The surface the binder covers is a stretch of β-strands flanked by a helix and several loops, with hydrophobic side chains lying among polar and charged ones. It belongs to a PsbP C-terminal domain-containing protein from unclassified Deltaproteobacteria. All structures and binding effects here are model predictions, and experiments might show something different.

The target sequence, which may be one domain of the protein: MLAVVLSLVFTSTQLIAQNDGQPVVNDLLGVTVSPPEGWELVKLPGNDKSIASYRHAESGSQLEVIGTKLINSDMTQVFFDTFHQSLLGADFVEYSAATDTKIGAIDGKQTEYSFEHTGLKLRVVVFSFTKDDSAFLVIGYFEDAKRDTYYESLKSLVDQLKFS

The starting design, an 85-residue helical minibinder: MIEEVKEYIREQIERVRERFFPDPDIKRYAEILRDALREVDEIERKYDDDDEEFEALLEQIAIRSDFDLRLIYAIMEQREARRRR

The binder's third helix makes most of the contacts. It lays F67, L71 and I75 against hydrophobic target residues, while R70 and E77 form salt bridges with target E64 and R55. Every replacement below is made in the binder, on the best design so far, which at first is the starting design.

E77R is evaluated for its effect on binding, and the predicted call is unfavorable. The glutamate pairs with target R55 and rests against G60. Arginine lies against target Q62 instead and brings a positive charge near R55. Trading attraction for repulsion plausibly costs something in this setting, and the starting design stays.

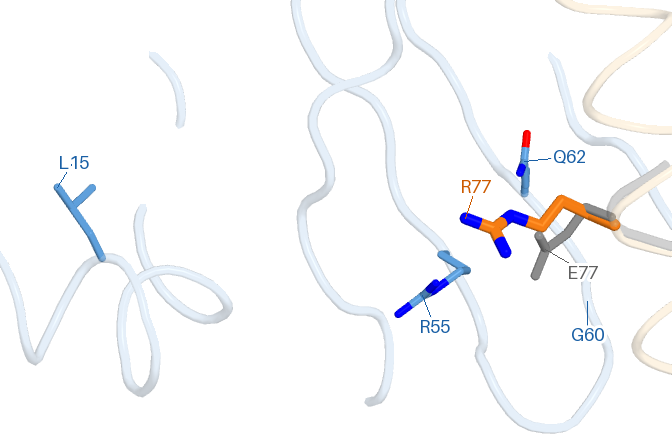
E77R near target R55, G60 and Q62, with the old side chain gray, the new one orange and target residues blue. Here and below, any dashes link polar atoms that lie close in one sampled model; some don't hold up in repeat predictions, and the text doesn't count them.

Under R64N, R82M and R84Q, predicted affinity moves downward. R64 lies along target T82, Q85 and S86 and hydrogen-bonds to the Q85 backbone, whereas the shorter asparagine reaches only T82. Methionine keeps position 82 against target L120, but Q84 gives up the hydrogen bond to the target A57 backbone. Either loss could contribute.

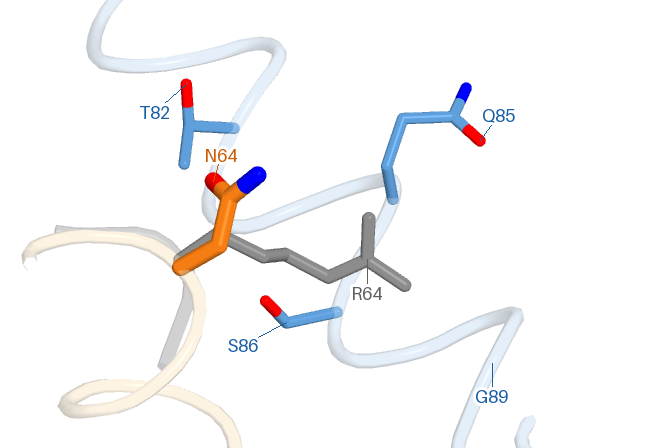
R64N beside target T82, Q85 and S86.

If Q12E, I75F and E77D are introduced, the predicted verdict is severe impairment. Phenylalanine meets the same target residues as isoleucine (F92, F115 and L122), aspartate keeps the salt bridge to target R55, and E12 only grazes target G46. Binder D25 and R82 lose their contacts with target H117 and L120. The ring may fit its site poorly, but the contacts do not explain so large a drop.

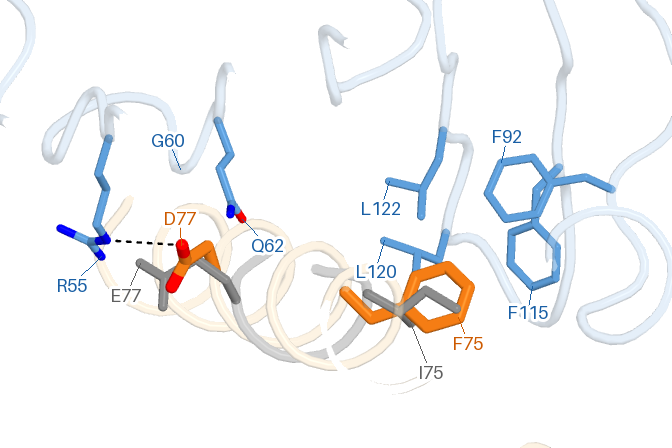
I75F and E77D with target R55, G60, F92, F115 and L122.

Set the variant with R64Y, D66N and R79A against the best design so far, and it is predicted to bind far more weakly. Before the change, R64 grips the target helix, D66 hydrogen-bonds to the target N47 backbone, and R79 only brushes the loop around target H117. The variant cannot be placed reliably on the target, so there are no new contacts to interpret.

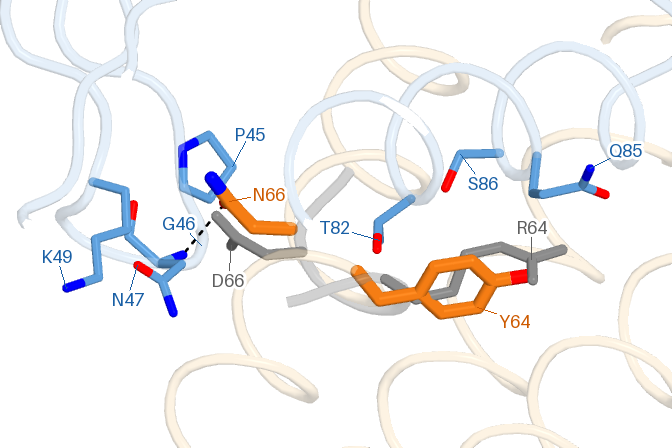
R64Y and D66N near target N47, T82, Q85 and S86.

The design with R70L, Q78R and A81T is expected to bind much worse. Leucine cannot reproduce the salt bridge from R70 to target E64, and arginine puts a longer, charged side chain where Q78 hydrogen-bonds to the target G60 backbone. A81 had little contact to lose. With no trustworthy binding pose, these remain suspicions.

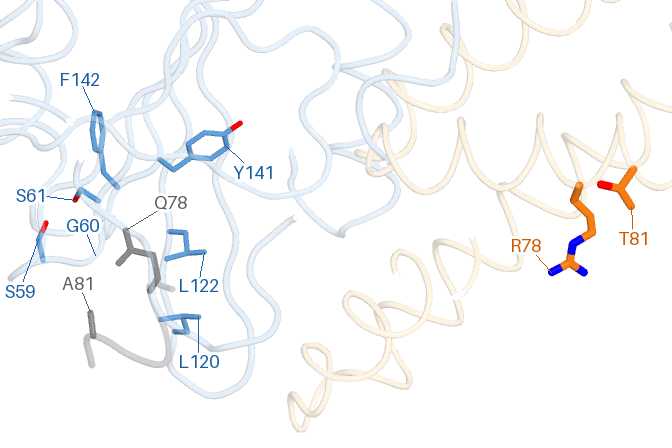
Q78R and A81T, laid onto the earlier design's pose, near target S59, G60 and L122.

For R15F, the predicted call is favorable. The arginine, in the first helix, has no lasting contact with the target, while phenylalanine settles against target P45. Aromatic rings pack well on proline, so added nonpolar contact is a likely explanation. Binder Y73 also picks up target L44. R15F is carried forward, and this becomes the best design so far.

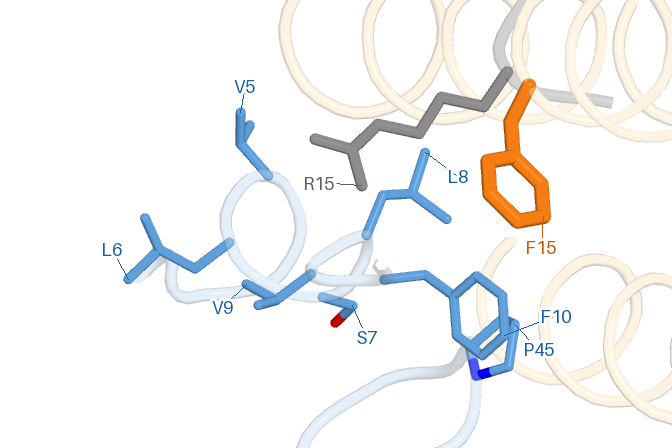
R15F beside target P45 and the segment from V5 to F10.

With Y73R, computed affinity falls. Tyrosine covers target L44 and P45. Arginine keeps L44 and adds hydrogen bonds to target S53 and Q62 and a salt bridge to E64, but it leaves P45, as does binder L69. Polar groups must shed water to pair up, so the new bonds may not repay the lost packing.

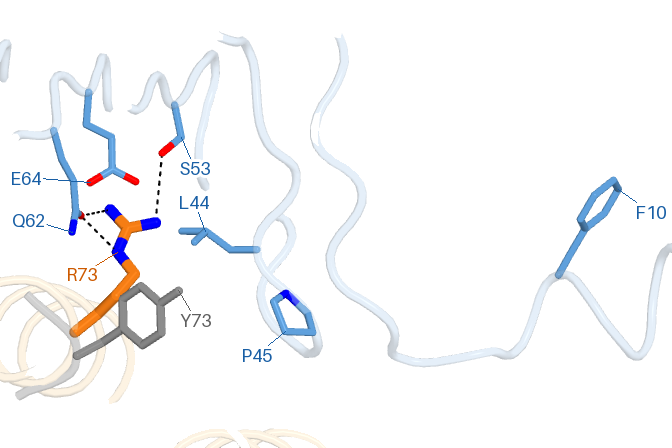
Y73R among target L44, P45, S53, Q62 and E64.

If V16L is introduced, the predicted verdict is no real change. Neither side chain at this first-helix position holds a contact with the target, and the few shifts elsewhere have little net effect. V16 is retained.

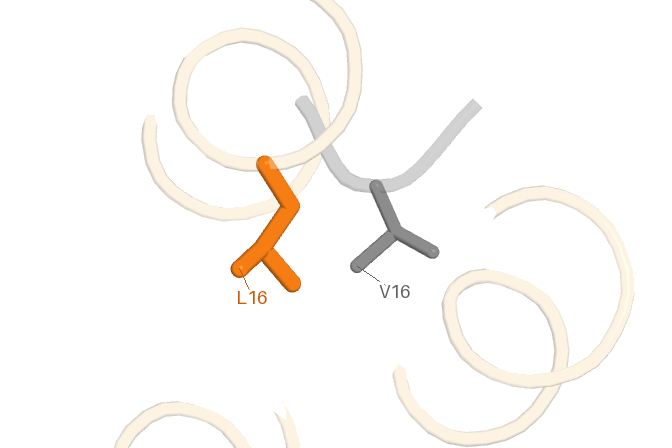
V16L, with no target residue close enough to be drawn.

The Q78H variant and the best design so far are predicted to bind about the same. Glutamine hydrogen-bonds to the target G60 backbone and touches L120 and L122. Histidine bonds to the target Y141 backbone instead and extends its packing to F142 and E143, while binder I63, D66 and L69 lose contacts. More contact at one position need not improve the whole interface, and Q78 stays.

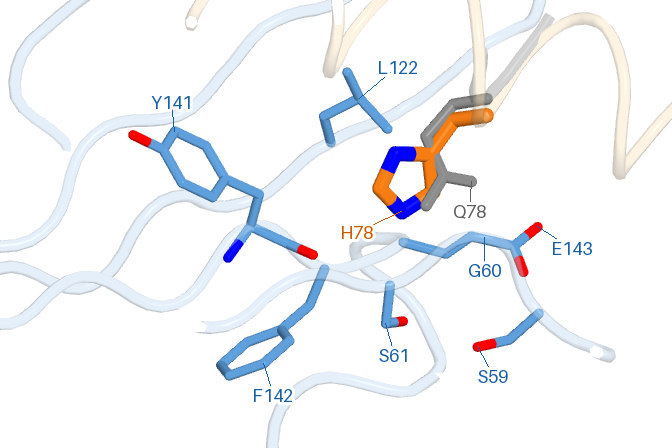
Q78H among target G60, L122, Y141, F142 and E143.

Carrying F67L, L69M and R70G, the binder is expected to bind far worse. F67 had sat among target I66, F79, T82, F83 and L137, L69 had touched P45, and R70 had paired with E64. No dependable pose emerges for the variant. Leucine may underfill the hydrophobic site, and glycine both removes the salt bridge and tends to destabilize helices, but these effects cannot be separated.

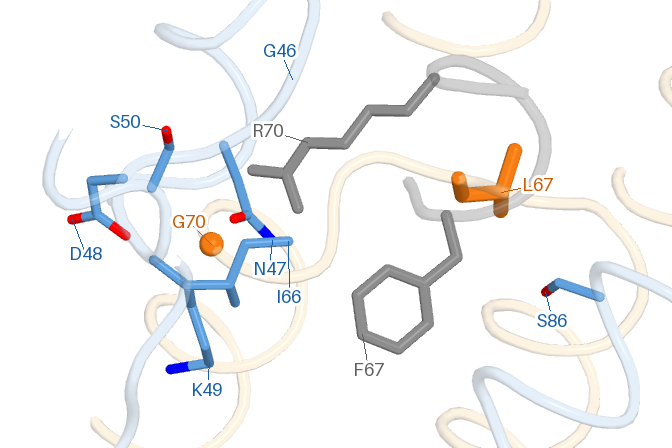
F67L and R70G, laid onto the earlier design's pose, near target N47, S50, I66 and S86.

A74H, I75W and R82Q are evaluated together, and the predicted call is unfavorable. H74 extends beyond alanine's contact with target Y141 to L122 and F142, hydrogen-bonding to the F142 backbone. Tryptophan keeps target F115 but trades F92 and L122 for L120, which suggests it is too large for isoleucine's place. Q82 keeps a hydrogen bond to the target G119 backbone but loses arginine's packing there and on L120.

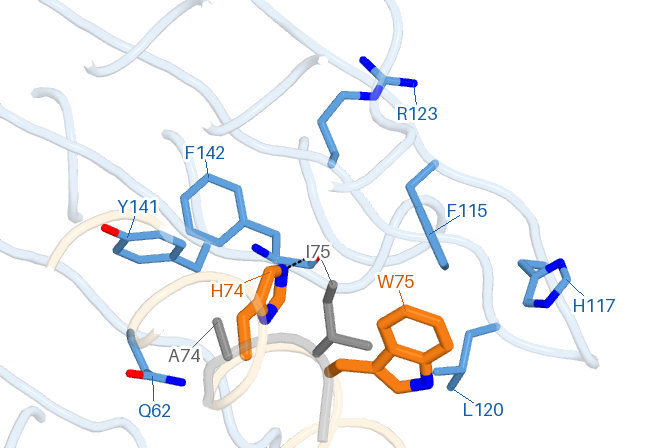
I75W and A74H near target F115, L120, Y141 and F142.

Under E11P, R64Y and Q78E, predicted affinity drops steeply, and the binder's placement becomes too uncertain to read. E11 has no stable target contact, but proline can disrupt its helix. Tyrosine again displaces R64, which here hydrogen-bonds to target S86. Glutamate lacks the amide with which Q78 can donate a hydrogen bond to the target G60 backbone. Any of these could matter.

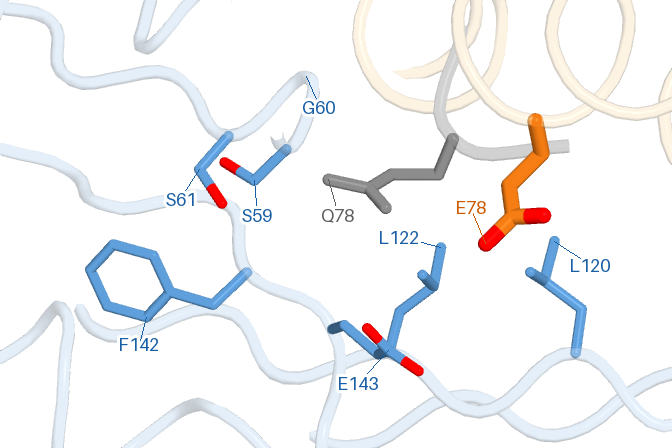
Q78E, laid onto the earlier design's pose, near target G60, L120, L122 and E143.

If Y8M, D66Y and Q78D are introduced, the predicted verdict is impairment. M8 lies more firmly against target G46 and N47, and Y66 trades a hydrogen bond to target N47 for one to E64. D78, however, loses target G60 and L120 and sits near the like-charged E143, while binder R28 loses its salt bridge to target D91. An acid at 78 is a reasonable suspect, though it is not tested alone.

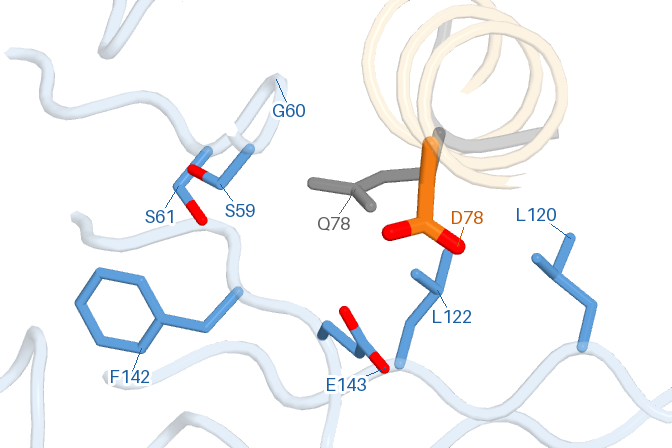
Q78D near target G60, L120, L122 and E143.

The variant with Y8E, R70H and E77T is predicted to bind about as tightly as the best design so far. E8 rests on target G46, which tyrosine only grazed. Histidine exchanges the salt bridge to target E64 for hydrogen bonds to E64 and N47, and threonine gives up the salt bridge to target R55. Neither ion pair seems indispensable, at least in this combination. The replacements are not kept.

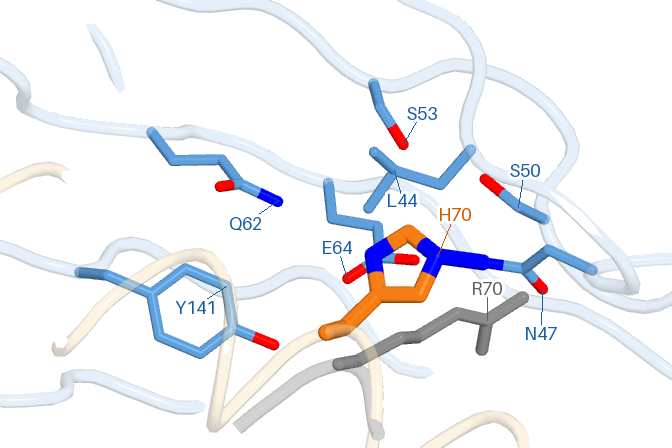
R70H among target L44, N47 and E64.

With E77R, A81H and R82M, the design is expected to bind better. Alanine scarcely reaches target S59, whereas H81 lies against the loop and hydrogen-bonds to the backbone of target E58, S59 and G60. M82 loses arginine's bond to target G119 but packs against L120 and E143. R77 now lies against target R55 despite their like charges. Since E77R fared worse alone and R82M appeared in a losing design, histidine is an attractive explanation, though an unproven one. All three are carried into the new best design so far.

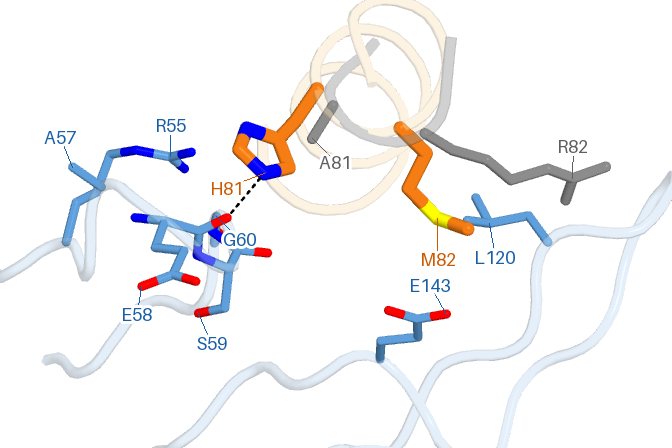
A81H and R82M near target E58, S59, G60, L120 and E143.

For F15I, R28H and H81T, the predicted call is strongly unfavorable. Isoleucine loses the ring's contacts with target F10 and P45. In the second helix, H28 makes only a hydrogen bond to target D91, where arginine had a salt bridge and also reached H117. T81 still touches target S59 and G60 but lacks histidine's backbone bonds. Several sites lose interactions at once, so the blame cannot be divided.

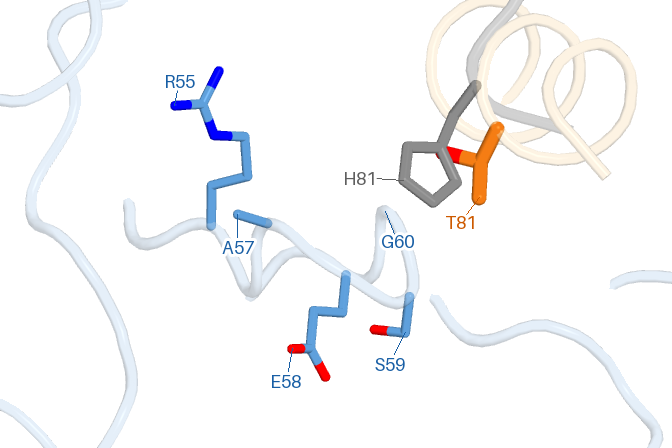
H81T beside target E58, S59 and G60.

Under R28Q, D68N and I75L, computed affinity declines. N68 preserves the hydrogen bond to target S86, and L75 keeps isoleucine's partners, target F92, F115 and L122. Glutamine at 28 lets go of both target D91 and H117, and binder D25 loses H117 too. The missing positive charge is a plausible cause, although leucine's different shape may also count.

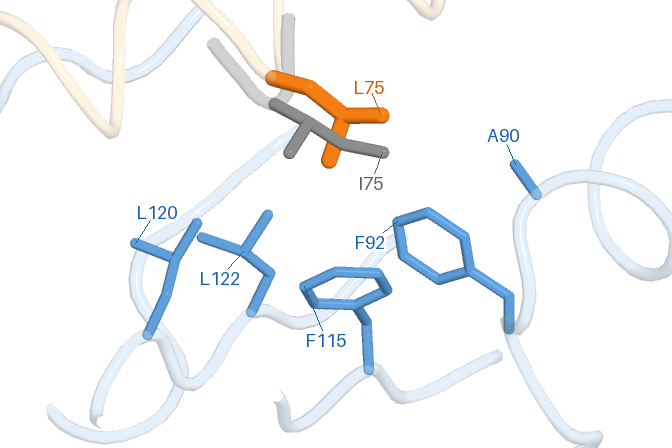
I75L among target F92, F115 and L122.

If R28K, L71I and M76L are introduced, the predicted verdict is improvement. Lysine gives up target H117 but keeps the salt bridge to D91. Like leucine, I71 contacts target F83, S86 and L87, but it reaches F92 in place of A90, perhaps fitting the hydrophobic surface more closely. Neither residue at 76 makes steady contact with the target. The gain belongs to the group, and all three are kept.

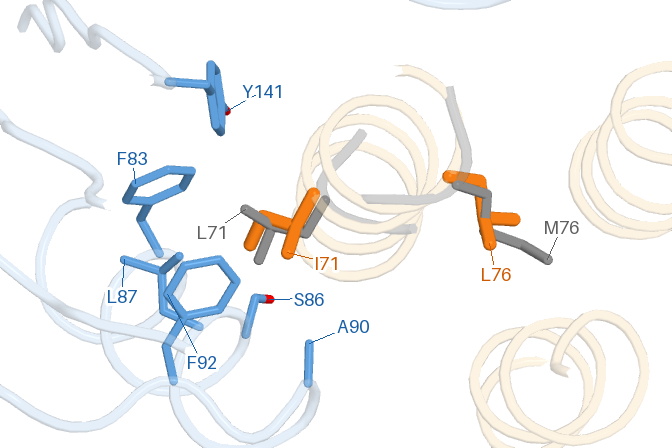
L71I and M76L near target F83, S86, L87, A90 and F92.

This last design is the best overall. It carries R15F, R28K, L71I, M76L, E77R, A81H and R82M, has a confidently modelled interface, and is predicted to bind far better than the starting design.

Its sequence: MIEEVKEYIREQIEFVRERFFPDPDIKKYAEILRDALREVDEIERKYDDDDEEFEALLEQIAIRSDFDLRIIYAILRQREHMRRR

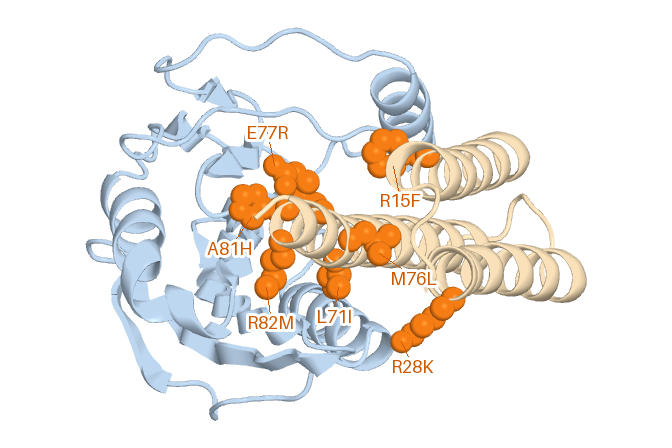
The whole final complex, target pale blue and binder pale orange, with side chains that differ from the start as orange spheres.

For this target, the predictions favor a hydrophobic stripe along the binder's third helix: phenylalanine at 67 against target I66, F79, F83 and L137, isoleucine at 71 against F83, L87 and F92, and isoleucine at 75 against F92, F115 and L122. They also favor aromatic rings at binder 15 and 73, beside target P45 and L44. These two preferences have the cleanest evidence, since each is tested by a single replacement.

Around that core, the better-ranked designs have a positive side chain at 28 for target D91, arginine at 64 along the target helix, and arginine or histidine at 70 for target E64. Near the target's E58–G60 loop, they use side chains that bond to backbone: glutamine or histidine at 78, and histidine at 81. Position 77 accepts different chemistry depending on its company.

The predictions argue against arginine at 73 and, less firmly because the replacements come in groups, against large rings at 75, charged residues at 78, nonpolar residues or glycine at 70, loss of the charge at 28, and proline or glycine within the helices.